Engineer: The target is a bacterial DUF1036 domain-containing protein: MLKFVNATTQDIWVSYMFYSPDVCSDEGGNWQAIGWYHMAPGGSTVPYANDLDDVHNRYWCYYAENADRSVVWAGPYSVYAPENGAAFNRCYQIGDTASRIIGMRLFDVGDNDNFTMTLTR

The starting binder is a nanobody, numbered sequentially along its chain: QVQLVESVGGLVQPGDSLRLSCAASGPTLIILVTAWFRQVPGKEREFVSHIKVTGSTNYADSVEGRFTISRDSAKRTVYLQMNTLAPEDTAAYYCAAGDSGDDSPRDPKTYQSWGQGTLVTVSS

Where does it sit?

Analyst: On target strands bearing Tyr19, Trp31, Tyr59, Tyr77 and Leu106, and loops bearing Asn30, Asn57, Arg58 and Tyr92. All structures and outcomes here come from computer prediction, not experiment. Each trial is compared with the reference, the best design so far.

Engineer: What do I30K, V53W and G101T do?

Analyst: In the binder's CDR1, Ile30 rests against target Trp31, Tyr77 and Tyr92. CDR2's Val53 meets target Tyr59 and Leu106, and CDR3's Gly101 makes a backbone hydrogen bond to target Asn57. The trial comes out far behind in the prediction, with no reliable pose. Burying lysine's charge among aromatic rings may be costly.

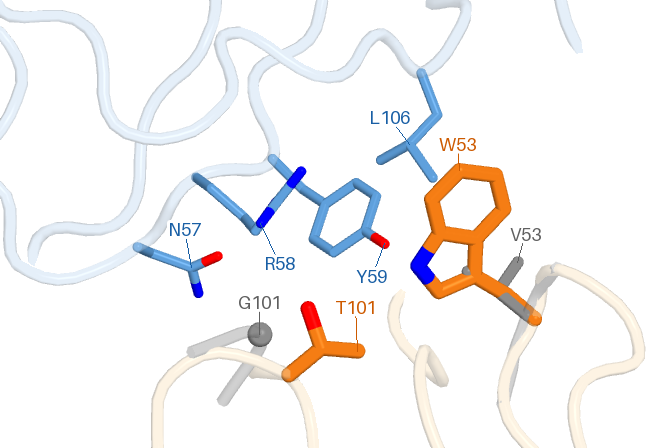
V53W and G101T overlaid on the earlier pose near target Asn57, Tyr59 and Leu106, with old side chains gray, new ones orange and target residues blue. Only one of the repeated predictions is pictured each time, with dashes for its possible hydrogen bonds; only those that persist from model to model count as bonds in the text.

Engineer: And L32I, S100R and G101A?

Analyst: Binder Leu32 contacts target Trp31, Tyr59 and Leu106, while Ser100 grazes target Asn57, Gly101's partner. This is predicted to bind worse. Arg100 reaches target Tyr19 and Ala101 reaches Tyr59, but Ile32 loses Trp31. Binder positions 101 and 102 also lose their hydrogen bonds, which probably outweighs the gains.

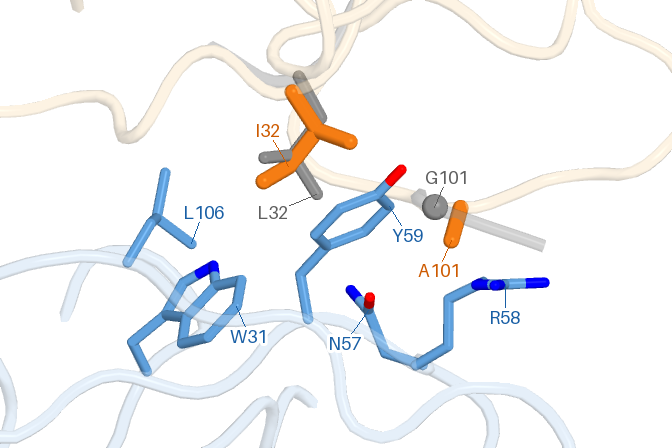
L32I and G101A near target Trp31, Asn57 and Tyr59.

Engineer: What about T54S, D99S, S100A and D102N?

Analyst: Binder Thr54 brushes target Tyr59, and Ser100 brushes Asn57. Asp99 touches target Tyr19 and hydrogen-bonds to Asn30, Trp31 and Asn57; Asp102 bonds to the target backbone at Asn57 and Arg58. The prediction puts this far behind, without a dependable pose. Removing both carboxylates may unravel that polar network.

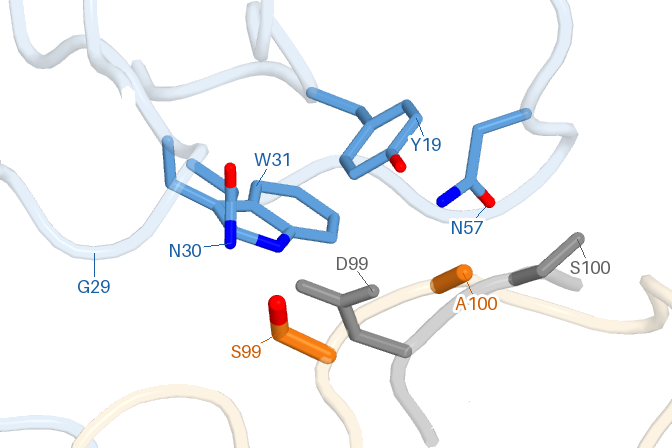
D99S and S100A near target Tyr19, Asn30, Trp31 and Asn57.

Engineer: How do L29V, V53Y and R106P fare?

Analyst: Binder Leu29 touches target Gly29, Val53 meets Tyr59 and Leu106, and binder Arg106 has no lasting contact. Predicted binding is far better, making this the reference. Tyr53 keeps valine's partners, perhaps covering them more fully, while Val29 skims target Tyr77, Tyr92 and Gln93. Binder Thr28 gains target Pro76, though it and Asp102 each lose a hydrogen bond. Pro106 makes no steady contact but might stiffen CDR3. The credit can't be divided.

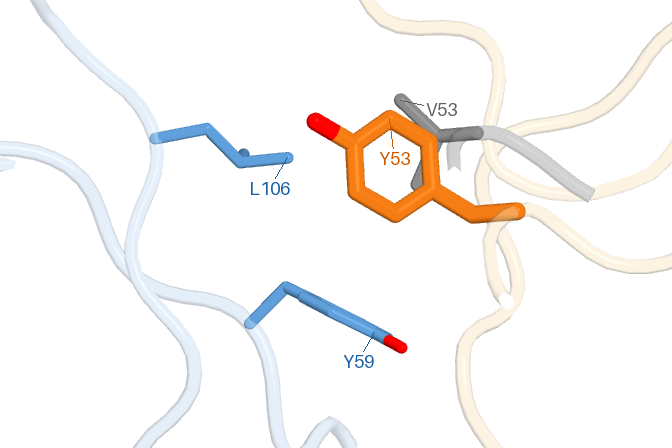
V53Y beside target Tyr59 and Leu106.

Engineer: What follows from I30Y, L32F, Y53F and D99S?

Analyst: Binder Ile30, Leu32 and Asp99 all touch target Trp31, and Tyr53 lies against Tyr59 and Leu106. The trial falls far behind in the prediction, its placement uncertain. Two new rings could crowd Trp31 just as the carboxylate disappears.

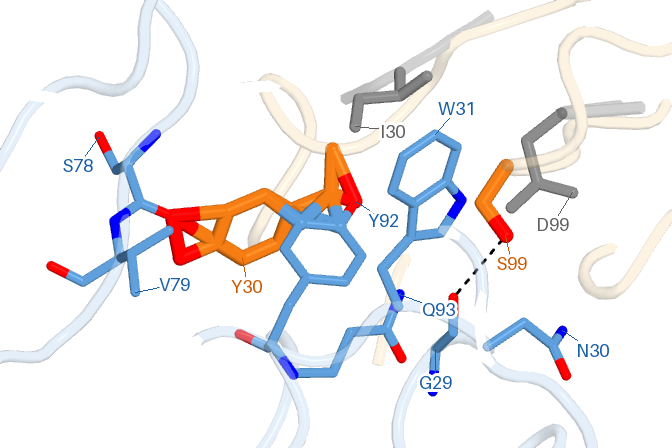
I30Y and D99S near target Asn30, Trp31 and Tyr92.

Engineer: And T28I, V29K and D102S?

Analyst: Binder Thr28 contacts target Pro76 and Tyr77, Val29 skims the Tyr92 area, and Asp102 grazes His56. Binding is predicted to be far worse. The pose shifts, Ile28 keeps only Tyr77, Lys29 still just skims, and Ser102 finds no steady partner. The shift may matter more than these small losses.

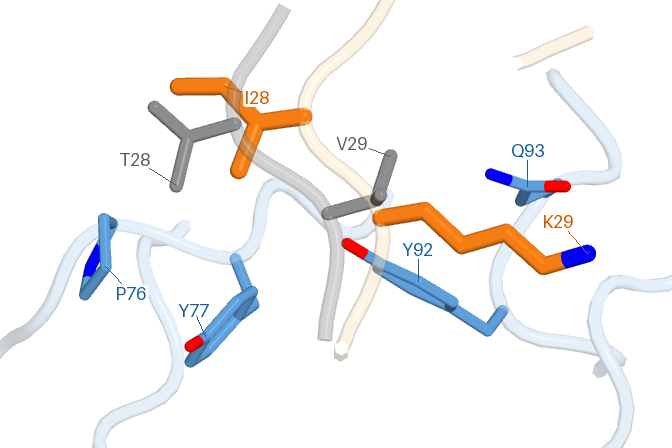
T28I and V29K near target Pro76, Tyr77 and Tyr92.

Engineer: What happens with T28W, I30V and L32V?

Analyst: Binder Thr28, Ile30 and Leu32 span the target from Pro76 across Trp31 to Tyr59. This lands far behind in the prediction, with no trustworthy pose. The shorter valines may leave gaps, and tryptophan may not fit.

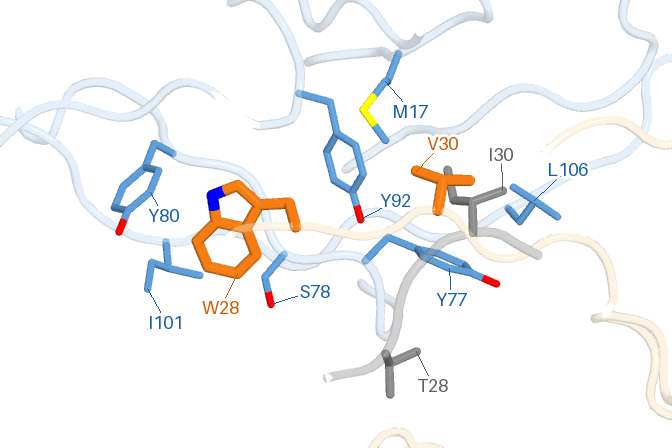
I30V and T28W near target Tyr77, Tyr92 and Leu106.

Engineer: Suppose CDR3 takes D99Y, S100D and G101N?

Analyst: Binder Asp99 bonds to target Asn30, Trp31 and Asn57, while Ser100 and Gly101 lightly touch the Asn57 loop. The mutant is predicted to bind far worse, and its position is unresolved. Tyrosine probably can't reproduce aspartate's compact hydrogen bonding.

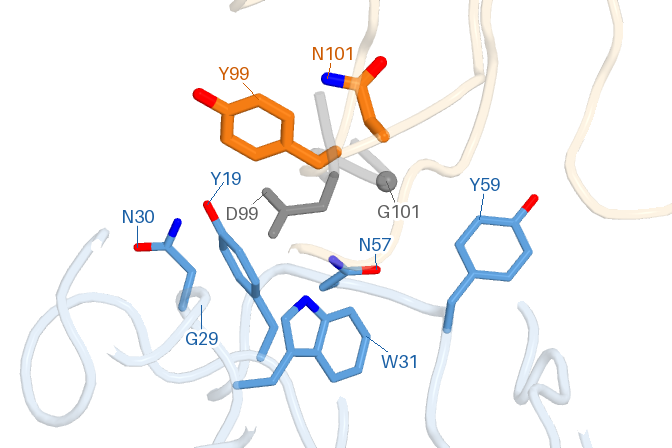
D99Y and G101N near target Asn30, Trp31 and Asn57.

Engineer: How about K52R, T54D, S100V and G101Y?

Analyst: Binder Lys52 has no steady partner; Thr54, Ser100 and Gly101 only brush the target's Asn57 to Tyr59 stretch. The trial comes out ahead in the prediction and becomes the reference. Asp54 forms a salt bridge with target Arg58, and Val100 meets Tyr19. Tyr101 lies against Arg58 and Tyr59, its backbone bonding to Asn57, while Arg52 stays uninvolved. Firming up marginal contacts likely explains the gain.

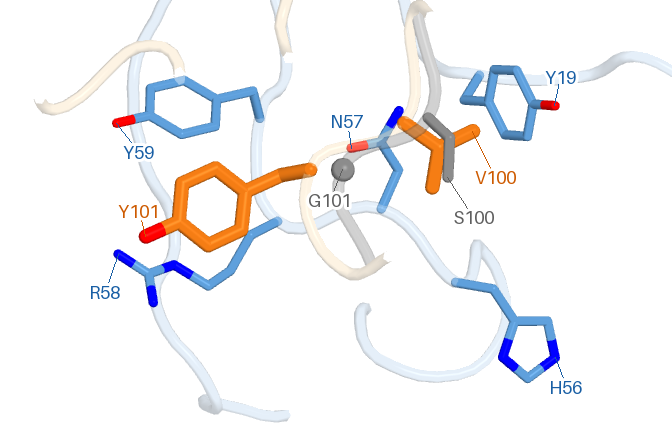
G101Y and S100V near target Tyr19, Asn57, Arg58 and Tyr59.

Engineer: What do V29K, Y53L and Y101F give?

Analyst: Binder Val29 skims the target's Tyr92 area, while Tyr53 and Tyr101 share Tyr59 and also touch Leu106 and Arg58, respectively. Predicted binding is far worse. Lys29 skims as valine does, Leu53 loses Leu106, and Phe101 keeps its packing but drops the Asn57 bond. Both losses may contribute, though that bond comes from the backbone, not the missing hydroxyl.

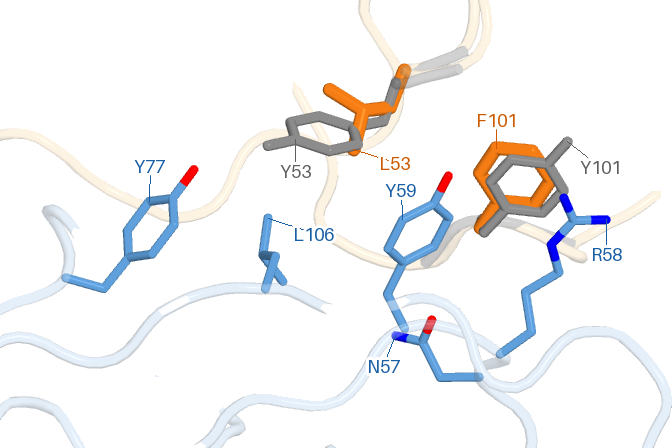
Y101F and Y53L near target Arg58, Tyr59 and Leu106.

Engineer: And I30R, L32Y and D99N?

Analyst: Binder Ile30 and Leu32 pack against target Trp31, and Asp99 hydrogen-bonds to it. The prediction leaves this far behind, with no convincing pose. Added charge and bulk plausibly disrupt the hydrophobic patch.

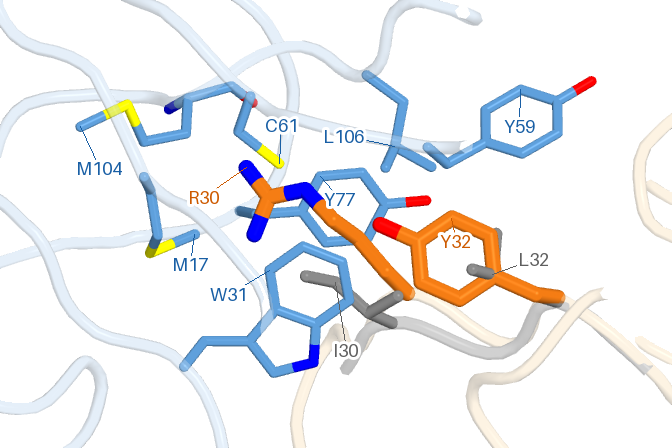
I30R and L32Y overlaid on the earlier pose near target Trp31, Tyr59 and Tyr77.

Engineer: What about I30F, D99V and Y101P?

Analyst: Binder Ile30 sits among the target's aromatic rings; Asp99 and Tyr101 both bond to Asn57. This is predicted to bind far worse, and no clear pose emerges. Valine's side chain can't hydrogen-bond and proline lacks a backbone NH, so CDR3 may lose its hold.

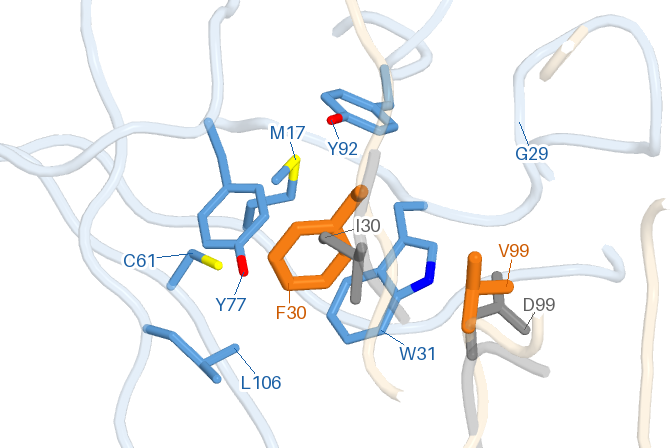
I30F and D99V near target Trp31, Tyr77 and Tyr92.

Engineer: Where do T28L, L32F and Y53S lead?

Analyst: Binder Thr28 touches target Pro76 and Tyr77, while Leu32 and Tyr53 share Tyr59 and Leu106. The trial ends far behind in the prediction, with no settled placement. Serine may expose that surface, and phenylalanine may fit it poorly.

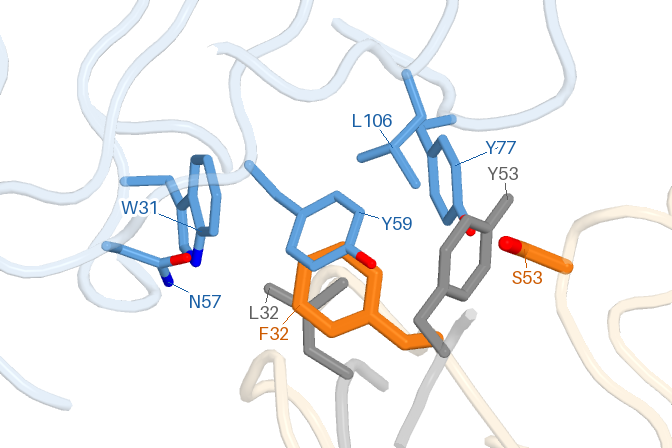
L32F and Y53S near target Trp31, Tyr59 and Leu106.

Engineer: And N58G, G98R and S104P?

Analyst: None of binder Asn58, Gly98 or Ser104 steadily touches the target. The trial is predicted to bind better and becomes the reference. The replacements make no steady contacts either, but binder Ile30 gains target Leu106, and Asp102 touches Asn57 and bonds to Arg58's backbone. The effect seems indirect, perhaps through loop shape.

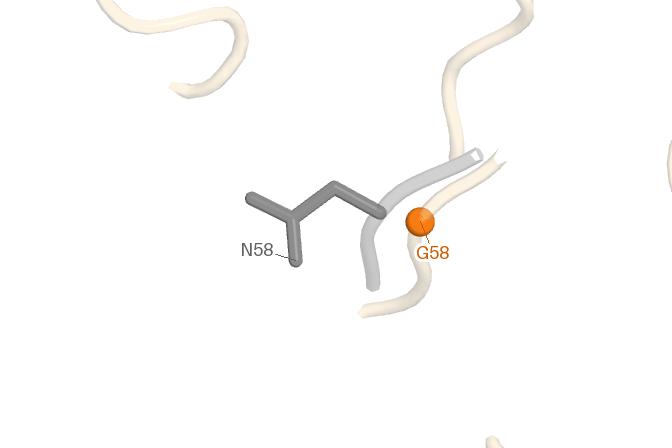
N58G, with no target residue close enough to draw.

Engineer: How do I30T, Y101F and D102E turn out?

Analyst: Binder Ile30 contacts target Trp31, Tyr77, Tyr92 and Leu106, while Tyr101 and Asp102 hold Asn57 and Arg58. They come out far behind in the prediction, lacking a reliable pose. Threonine may be too polar, and glutamate too long.

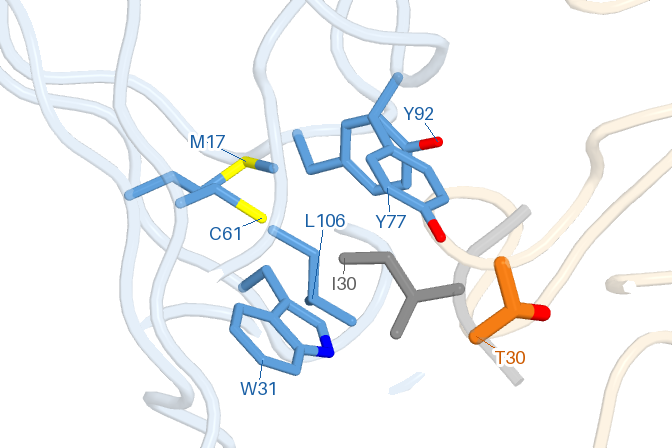
I30T near target Trp31, Tyr77, Tyr92 and Leu106.

Engineer: What of T28I, I30L, L32R and Y53L?

Analyst: Binder Thr28 meets target Pro76 and Tyr77; Ile30, Leu32 and Tyr53 converge on Leu106. Predicted binding is far worse, the pose undetermined. Arginine's charge in this hydrophobic cluster is one suspect.

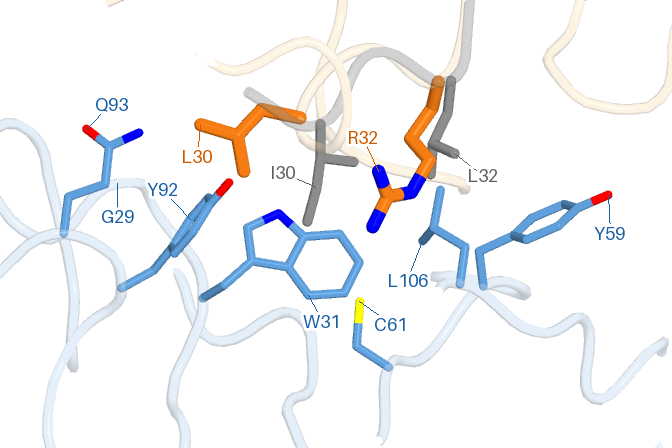
I30L and L32R overlaid on the earlier pose near target Trp31, Tyr59 and Leu106.

Engineer: And D54H, D99S, V100I and Y101N?

Analyst: Binder Asp54 pairs with target Arg58, Asp99 bonds to Trp31 and Asn57, Val100 meets Tyr19, and Tyr101 covers Arg58 and Tyr59. This trails far behind in the prediction, with no credible pose. Losing two carboxylates and a ring probably removes too much.

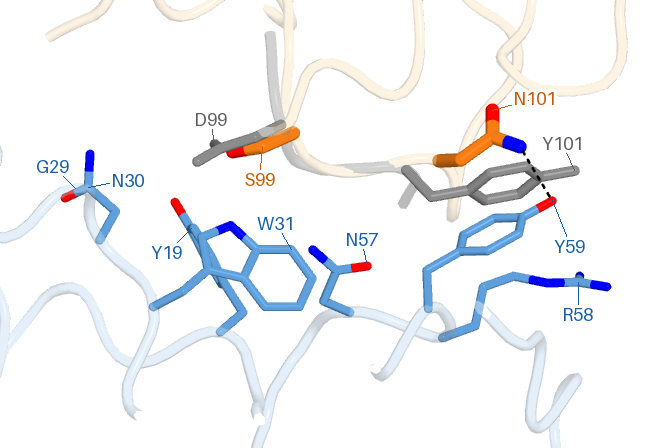
D99S and Y101N near target Trp31, Asn57, Arg58 and Tyr59.

Engineer: Which design is best overall?

Analyst: The one carrying L29V, V53Y and R106P, then K52R, T54D, S100V and G101Y, then N58G, G98R and S104P. Its modelled interface is confident, and it is predicted to bind far better than the start: QVQLVESVGGLVQPGDSLRLSCAASGPTVIILVTAWFRQVPGKEREFVSHIRYDGSTGYADSVEGRFTISRDSAKRTVYLQMNTLAPEDTAAYYCAARDVYDDPPPDPKTYQSWGQGTLVTVSS

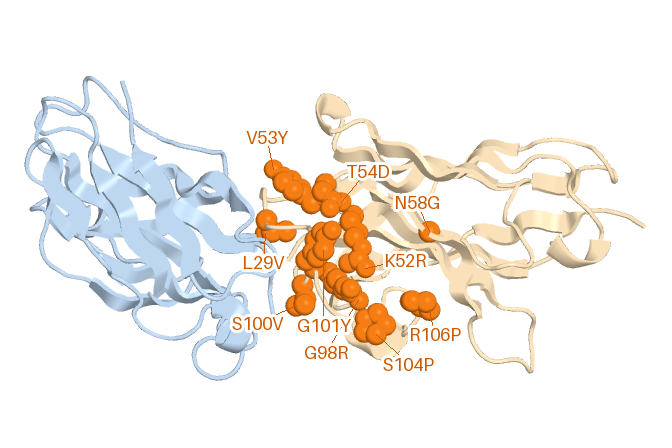
The whole final complex, target pale blue and binder pale orange, with side chains that differ from the start as orange spheres.

Engineer: What does this target want from a binder?

Analyst: The predictions favor aliphatic Ile30 and Leu32 against target Trp31 and Leu106, small Thr28 by Pro76 and Tyr77, and hydrophobic Val100 against Tyr19. They favor tyrosines at binder positions 53 and 101 around target Tyr59, and aspartates at 54, 99 and 102 for Arg58's charge, Trp31 and Arg58's backbone, respectively.

They disfavor charge, extra bulk or shortening at binder positions 30 and 32, replacing Asp99, and giving up either tyrosine. Every trial combines mutations, so these preferences are inferred from patterns, with no single mutation isolated.